# Nanobody recognition of desulfoferrodoxin

The target was desulfoferrodoxin from Eubacteriales.

Target sequence: MMSESRFYICEKCGNVVGMIHDAGVPLKCCGTEMKHLAPQSCDESYEKHIPIVNYDGERVRVSVGNILHPMTDKHNISWIYLQTDRGGQRKCLEQGGKPVATFSLIDEKPLSVYAFCSNHGIWKTDVN

Starting nanobody, numbered sequentially along its chain: EVQLVESGGGLVQAGGSLRLSCVASGIGFDLFHMAWYRQPPGNERDWVATITPLFIDYADSVKGRFTVSRDNAKNTLYLQMNSLEPEDTATYYCWDLFEDIWGQGTLVTVSS

A model of the two together, with the target as the first chain:
Amino acid sequence: MMSESRFYICEKCGNVVGMIHDAGVPLKCCGTEMKHLAPQSCDESYEKHIPIVNYDGERVRVSVGNILHPMTDKHNISWIYLQTDRGGQRKCLEQGGKPVATFSLIDEKPLSVYAFCSNHGIWKTDVN
Amino acid sequence: EVQLVESGGGLVQAGGSLRLSCVASGIGFDLFHMAWYRQPPGNERDWVATITPLFIDYADSVKGRFTVSRDNAKNTLYLQMNSLEPEDTATYYCWDLFEDIWGQGTLVTVSS
Repeated sequence: MMSESRFYICEKCGNVVGMIHDAGVPLKCCGTEMKHLAPQSCDESYEKHIPIVNYDGERVRVSVGNILHPMTDKHNISWIYLQTDRGGQRKCLEQGGKPVATFSLIDEKPLSVYAFCSNHGIWKTDVN
Repeated sequence: EVQLVESGGGLVQAGGSLRLSCVASGIGFDLFHMAWYRQPPGNERDWVATITPLFIDYADSVKGRFTVSRDNAKNTLYLQMNSLEPEDTATYYCWDLFEDIWGQGTLVTVSS
């Protein structure tokens, strides 16, 4: 099943969830329907947020931004998610570190990488 | 383990050209997110250029004169420096983001 990963956010409290199995019923949080986190495009901050990806057949390495994205308490890349043809892996990033992640693959092919910015939403790169 | 070794530095007259090389070694090491920096005598390291699979970017002071490139088959990063001026005098370093390692540097001296 080649479904794209779907993430949702509550605009009131900031909860972020990822949908594992979609039964077709809207998610609610804080009394309202959660908003789909659609990957950003055509933004002036594109160079700072785009996941840059290297795949060598065994590992996927990701850095966020050509000019590396800030990793402060107030403004950071919180996690990086790798979608494969068999599932996904998510790595949480620590404040003060570099906006990078490495994923090991066994018997699966990488499809896309997502990065979530605490201030600027979610960003996606397809792995070719 | 992964190592970076720069070469190609030397003495050159203003207006001249040099090509620097940075050879990366290590099992399974592909060039990915790398950069050139330079350290003028008595000063701190300054960013020169960054190369990734998606972007190449240059400091304003070198745009149009320097070109970064890479040869993944040789695990080698290059810096072509044209129209050199005395202010380009520095030790040039390559840097790898993921391993957070630097080469030992190669000295470029540009004479008047």

All complexes described here were modeled, and every binding outcome is a prediction drawn from those models rather than a measurement.

## 1. F55A + D57F

The starting nanobody served as the first template, the design to be mutated and compared against. In its CDR2, F55 lay against target Y46, E47, I50, I52 and N66, while D57 only grazed N66.

Predicted affinity fell sharply, and the mutant could not be placed reliably on the target. Removing a broadly engaged ring may have been responsible, although the added bulk at position 57 could also have interfered.

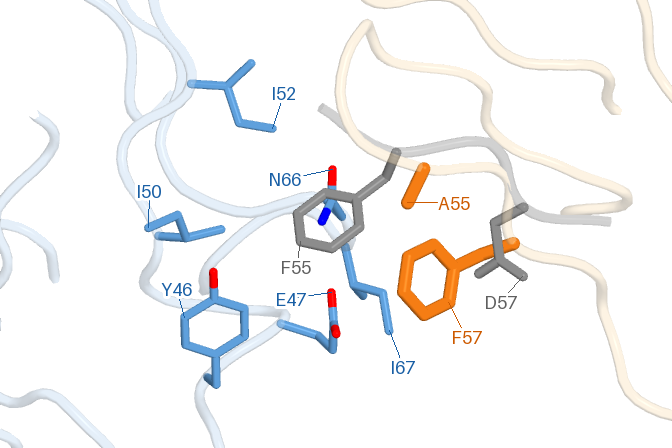
F55A + D57F near target Y46, E47, I50, I52 and N66, with old side chains in gray, new ones in orange and target residues in blue. The close-ups each come from a single predicted structure, whose polar contacts are dashed; the text follows the consensus of the predictions, so the two can differ.

## 2. T52I

Binder T52, in CDR2, rested on target I52.

Predicted affinity was essentially unchanged, and the template was retained. The isoleucine reached target N66 as well as I52, but neighboring binder L54 lost its contacts with target I50 and I52. Gain and loss may have canceled.

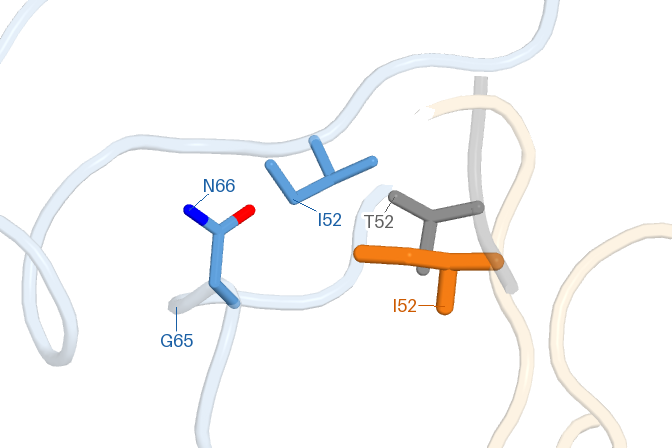
T52I beside target I52, G65 and N66.

## 3. F32R

In CDR1, F32 spanned two target strands, touching I52, V53, N54, R61 and V62.

Arginine was predicted to impair binding severely, and no dependable binding mode emerged. The substitution probably sacrificed a flat packing surface while bringing a positive charge close to target R61.

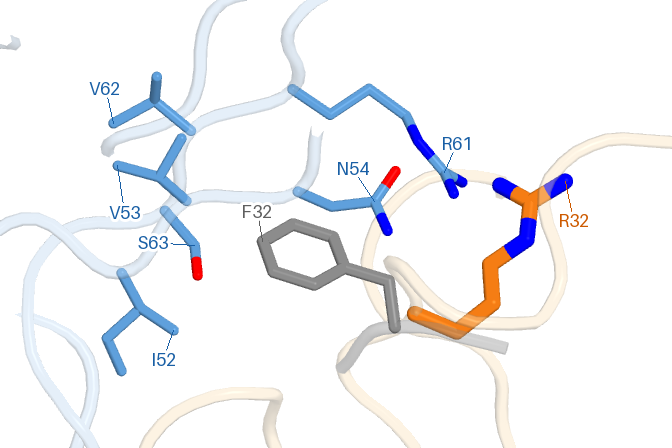
F32R, overlaid on the template's pose, with target I52, V53, N54, R61 and V62.

## 4. L54M + L97A

L54 in CDR2 touched target I50 and I52; L97 in CDR3 touched target L68, K98 and V100.

Predicted affinity rose, and this mutant became the template. M54 kept both isoleucine contacts and extended to target T125, whereas A97 retained only L68. Elsewhere, binder H33 gained a hydrogen bond to the backbone of target N66. Methionine's longer, flexible chain may have suited the surface, and the smaller alanine may have let the loops resettle, but their contributions were not separated.

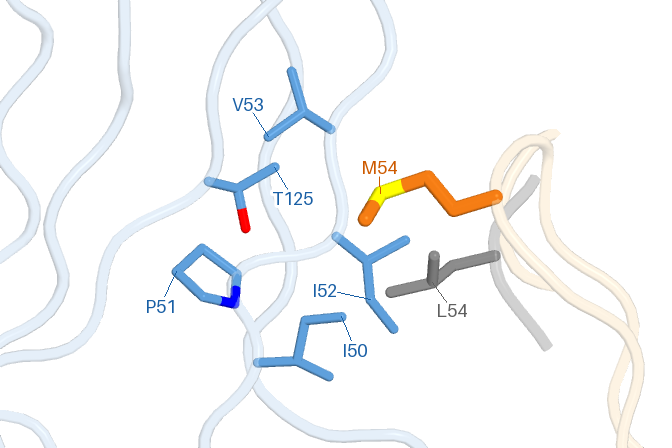
L54M near target I50, I52 and T125.

## 5. F32M + F55G

Binder F32 covered the target patch around I52, N54 and R61, and F55 now leaned on target I52 and N66.

The pair was predicted to weaken binding greatly, leaving the mutant without a credible pose. Two aromatic contact surfaces had gone at once, and glycine may also have loosened CDR2.

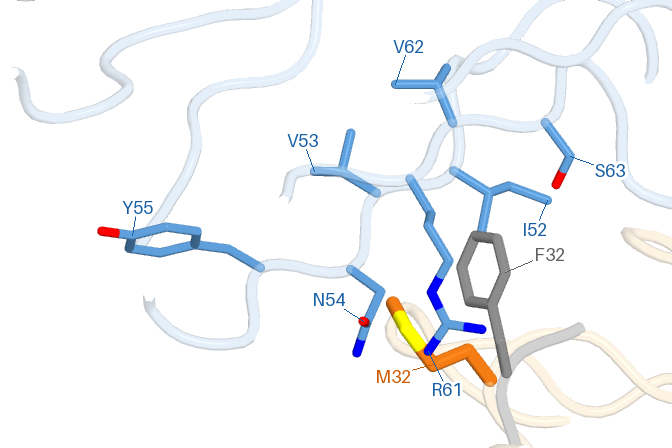
F32M, overlaid on the template's pose, among target I52, N54, R61 and V62.

## 6. F32E + F55L

The same two rings were replaced: F32 from its patch beside target R61, and F55 from target I52 and N66.

Predicted affinity dropped steeply, and the orientation of the binder was uncertain. Glutamate could in principle pair with R61, and leucine preserves hydrophobicity, but together they apparently could not stand in for the rings.

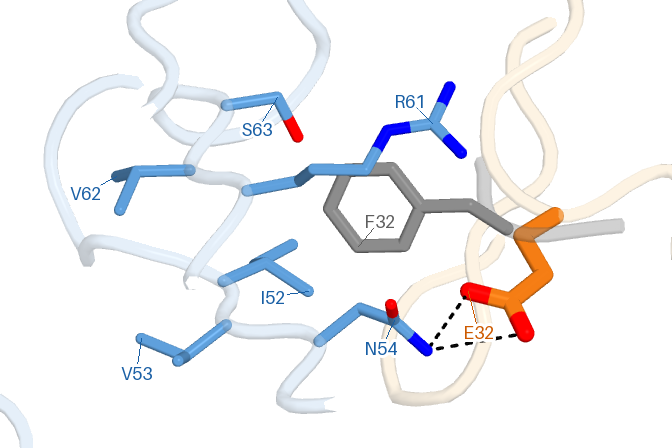
F32E with target I52, V53, N54, R61 and V62.

## 7. M54V + A97L

Binder M54 contacted target I50, I52 and T125, while A97 touched only target L68.

This combination was predicted to impair binding. The restored L97 recovered target K98 and V100 and added a backbone hydrogen bond to K98, but V54 reached only I52, and binder H33 lost its bond to the target N66 backbone. The richer CDR3 contacts evidently did not make up for the losses.

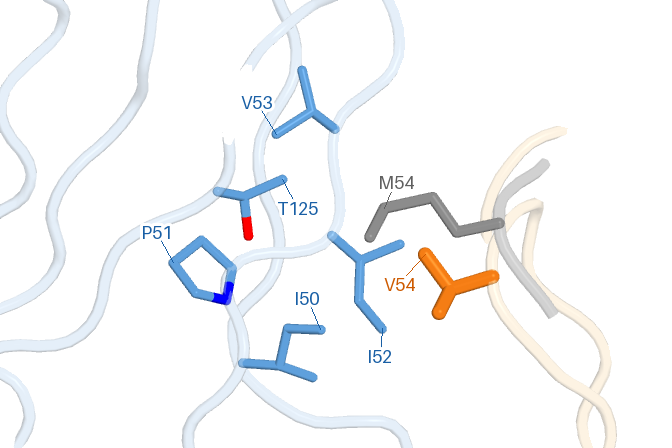
M54V near target I50, I52 and T125.

## 8. M54V

Here M54, with its contacts to target I50, I52 and T125, was replaced alone, leaving A97 in place.

Predicted affinity fell. V54 made no persistent contact with the target. Valine is short and branches close to the backbone, so this position probably required reach as well as hydrophobicity.

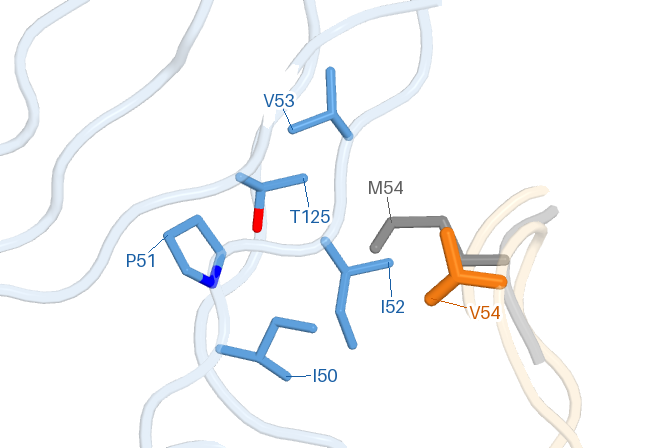
The single substitution M54V beside target I50, I52 and T125.

## 9. T52M + W95D

Binder T52 sat on target I52, and W95 in CDR3 lay against target L68.

The mutant was predicted to bind less well. M52 added contact with target N66, D95 formed a salt bridge with target K98, and binder D30 formed another with target R61. Exposed ion pairs often yield little because water competes for the charges, and these may not have repaid the loss of tryptophan packing. The methionine could also have contributed.

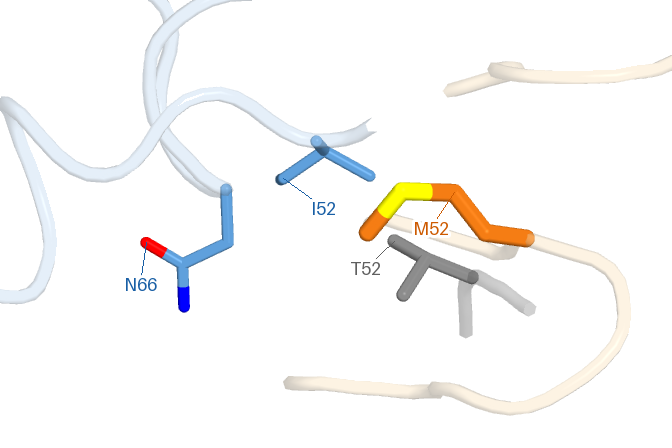
T52M with target I52 and N66.

## 10. F32Y

The ring of binder F32 touched target I52, V53, N54, R61 and V62.

Predicted affinity stayed about level, so the template kept phenylalanine. Tyrosine preserved these contacts except V62 and hydrogen-bonded to both the backbone and side chain of target S63. Retaining the ring seemed to matter most, and the new bonds perhaps only offset the cost of taking a hydroxyl out of water.

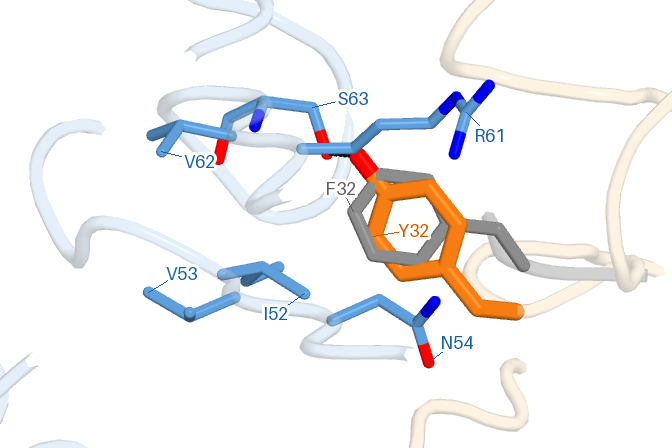
F32Y with target I52, V53, N54, R61 and S63.

## 11. T52N + D100Y

Binder T52 contacted target I52, and D100 in CDR3 rested against target K98.

Together the substitutions were predicted to improve binding, and both entered the template. N52 kept the I52 contact and hydrogen-bonded to target N66, while Y100 spread across target L68, K98 and P99. Binder D30 also gained a salt bridge to target R61, and framework Y37 met target L68. Either the paired amides or the ring lying over nonpolar carbons could have supplied the benefit.

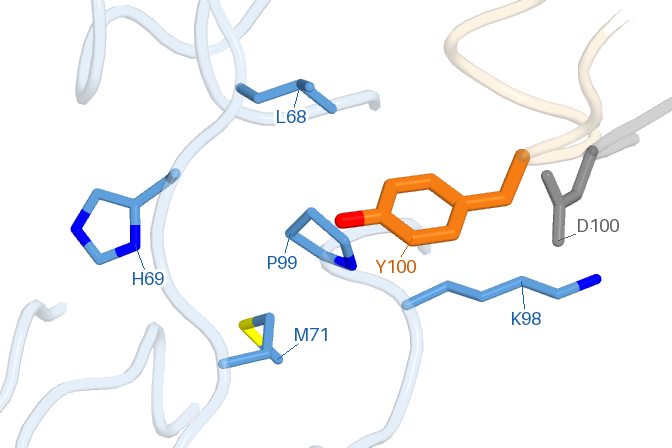
D100Y near target L68, K98 and P99.

## 12. N52Q + W95L

Binder N52 touched target I52 and hydrogen-bonded to N66; W95 covered target L68.

Predicted affinity declined sharply. Q52 and L95 kept those same partners, but binder M54 lost target I50, I52 and T125. The longer amide may have displaced CDR2, or the smaller leucine may have altered how the nanobody sat.

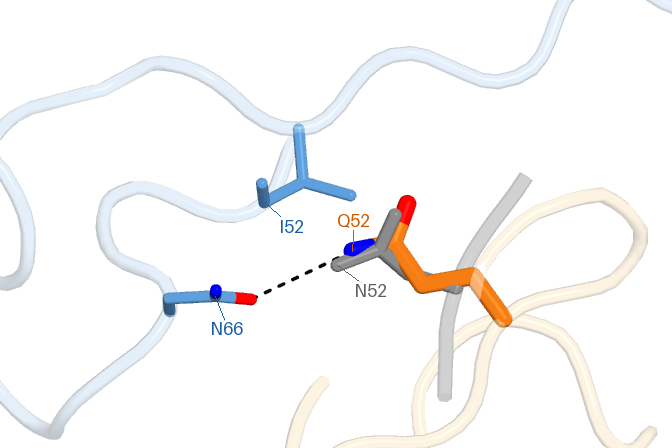
N52Q beside target I52 and N66.

## 13. N52L

Binder N52, which bridged target I52 and N66, was now changed alone.

Leucine was predicted to impair binding strongly. It still touched I52 but could not hydrogen-bond to N66, and the contacts of binder T50 with target N66 and binder M54 with target I50 disappeared. Since leucine and asparagine are similar in shape, the polar amide probably mattered in this template, even though isoleucine had earlier been an even exchange for threonine.

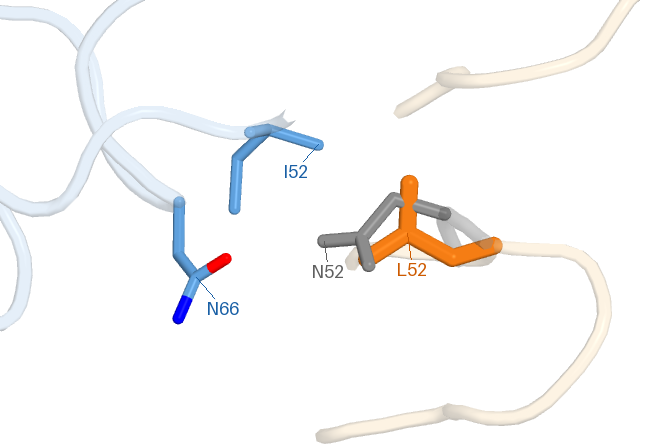
N52L beside target I52 and N66.

## 14. F32M + A97V

In this template, F32 contacted target N54 and R61, and A97 only brushed target S63 and V100.

A large fall in predicted affinity followed. M32 retained N54 alone, V97 remained at the margin, and binder F98 lost target V100. Loss of the ring would fit the earlier results at position 32, although valine might also have disturbed CDR3.

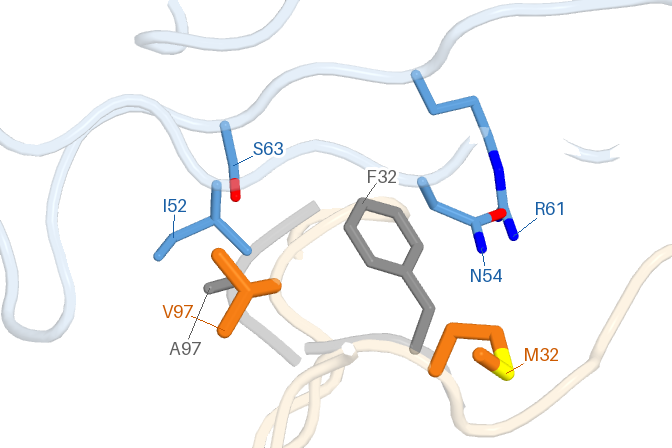
F32M + A97V with target I52, N54, R61 and S63.

## 15. D57G

Binder D57, in CDR2, made only glancing contact with target N66.

Predicted affinity rose, and glycine was carried into the template. G57 had no lasting target contact. Binder H33 gained a hydrogen bond to the target G65 backbone, and F55 shifted from target I50 and I52 to E47, while M54 lost I50. These exchanges did not clearly explain the gain; removing an unpaired charge or freeing the backbone may have helped.

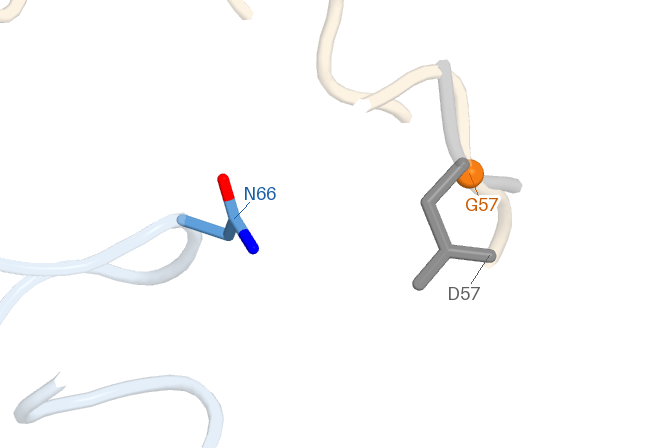
D57G near target N66.

## 16. D30I

In CDR1, D30 formed a salt bridge with target R61.

Isoleucine was predicted to weaken binding. It found no stable partner, binder F32 lost R61, and binder H33 lost its hydrogen bond to target S63. The aspartate may have held the arginine and CDR1 in register.

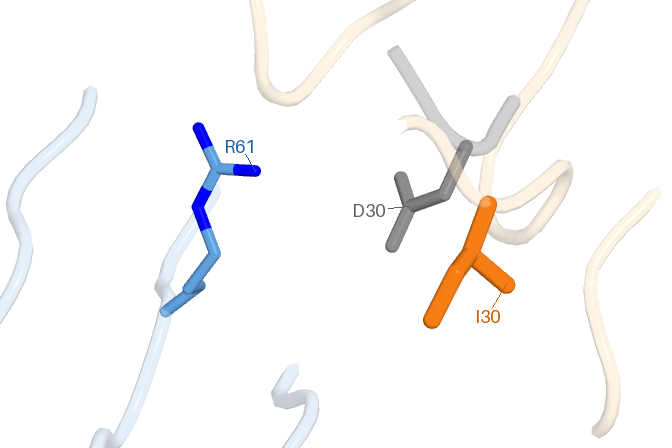
D30I near target R61.

## 17. F55Q + F98M

Binder F55 touched target E47 and N66, while F98 in CDR3 covered target R61, V62, S63 and V100.

Predicted affinity fell markedly. Q55 hydrogen-bonded to N66 but lost E47, M98 retained only R61 and V100, and binder H33 lost its bond to the target G65 backbone. Flexible chains probably covered these surfaces less well than rings, though neither substitution was tested alone.

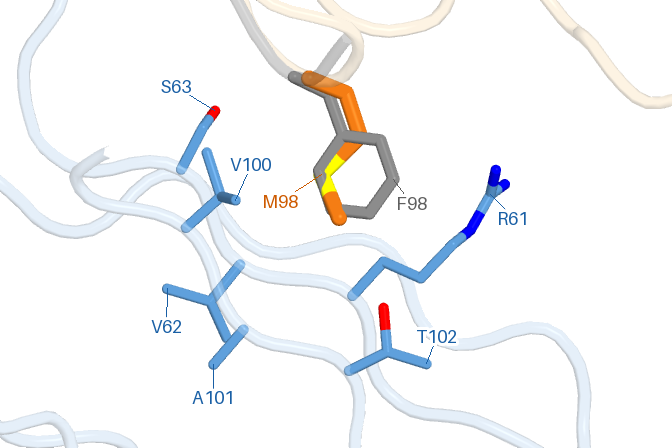
F98M with target R61, V62, S63 and V100.

## What the target asks of a binder

The best design was mutant 15, carrying T52N + L54M + D57G + L97A + D100Y. Its predicted affinity was far above that of the starting nanobody, with moderate confidence in the modeled interface.

Final sequence: EVQLVESGGGLVQAGGSLRLSCVASGIGFDLFHMAWYRQPPGNERDWVATINPMFIGYADSVKGRFTVSRDNAKNTLYLQMNSLEPEDTATYYCWDAFEYIWGQGTLVTVSS

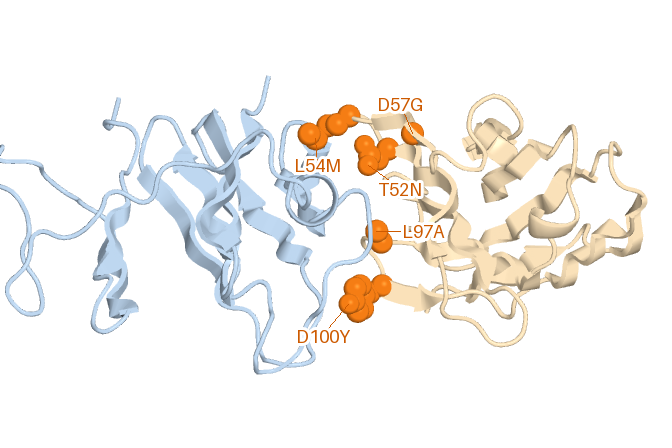
The final complex, with the target in pale blue, the binder in pale orange and side chains that differ from the start as orange spheres.

The predictions favored aromatic cover across the target's strands and adjoining loops. Binder position 32, beside target N54 and R61, accepted phenylalanine or tyrosine. F55 lay on target E47 and N66, F98 on R61 to S63 and V100, and Y100 on K98 and P99. W95 and framework Y37 and W102 gathered around target L68. Every mutant lacking a ring at 32, 55, 95 or 98 had lower predicted affinity, although only at 32 was such a loss tested alone.

Among the rings, the models favored specific polar partners: aspartate at binder 30 for target R61, and asparagine at 52 for target N66. H33, never varied, hydrogen-bonded to target S63 and the G65 backbone. Position 54 suited a long, flexible hydrophobic chain reaching target I52 and T125. Glycine was favored at 57, and alanine at 97 accompanied a gain without being shown to cause it.

The predictions argued against arginine at binder 32, valine at 54, and nonpolar replacements for D30 or N52. They also discouraged trading a ring for a new hydrogen bond or salt bridge, since the mutants that made that exchange had lower predicted affinity.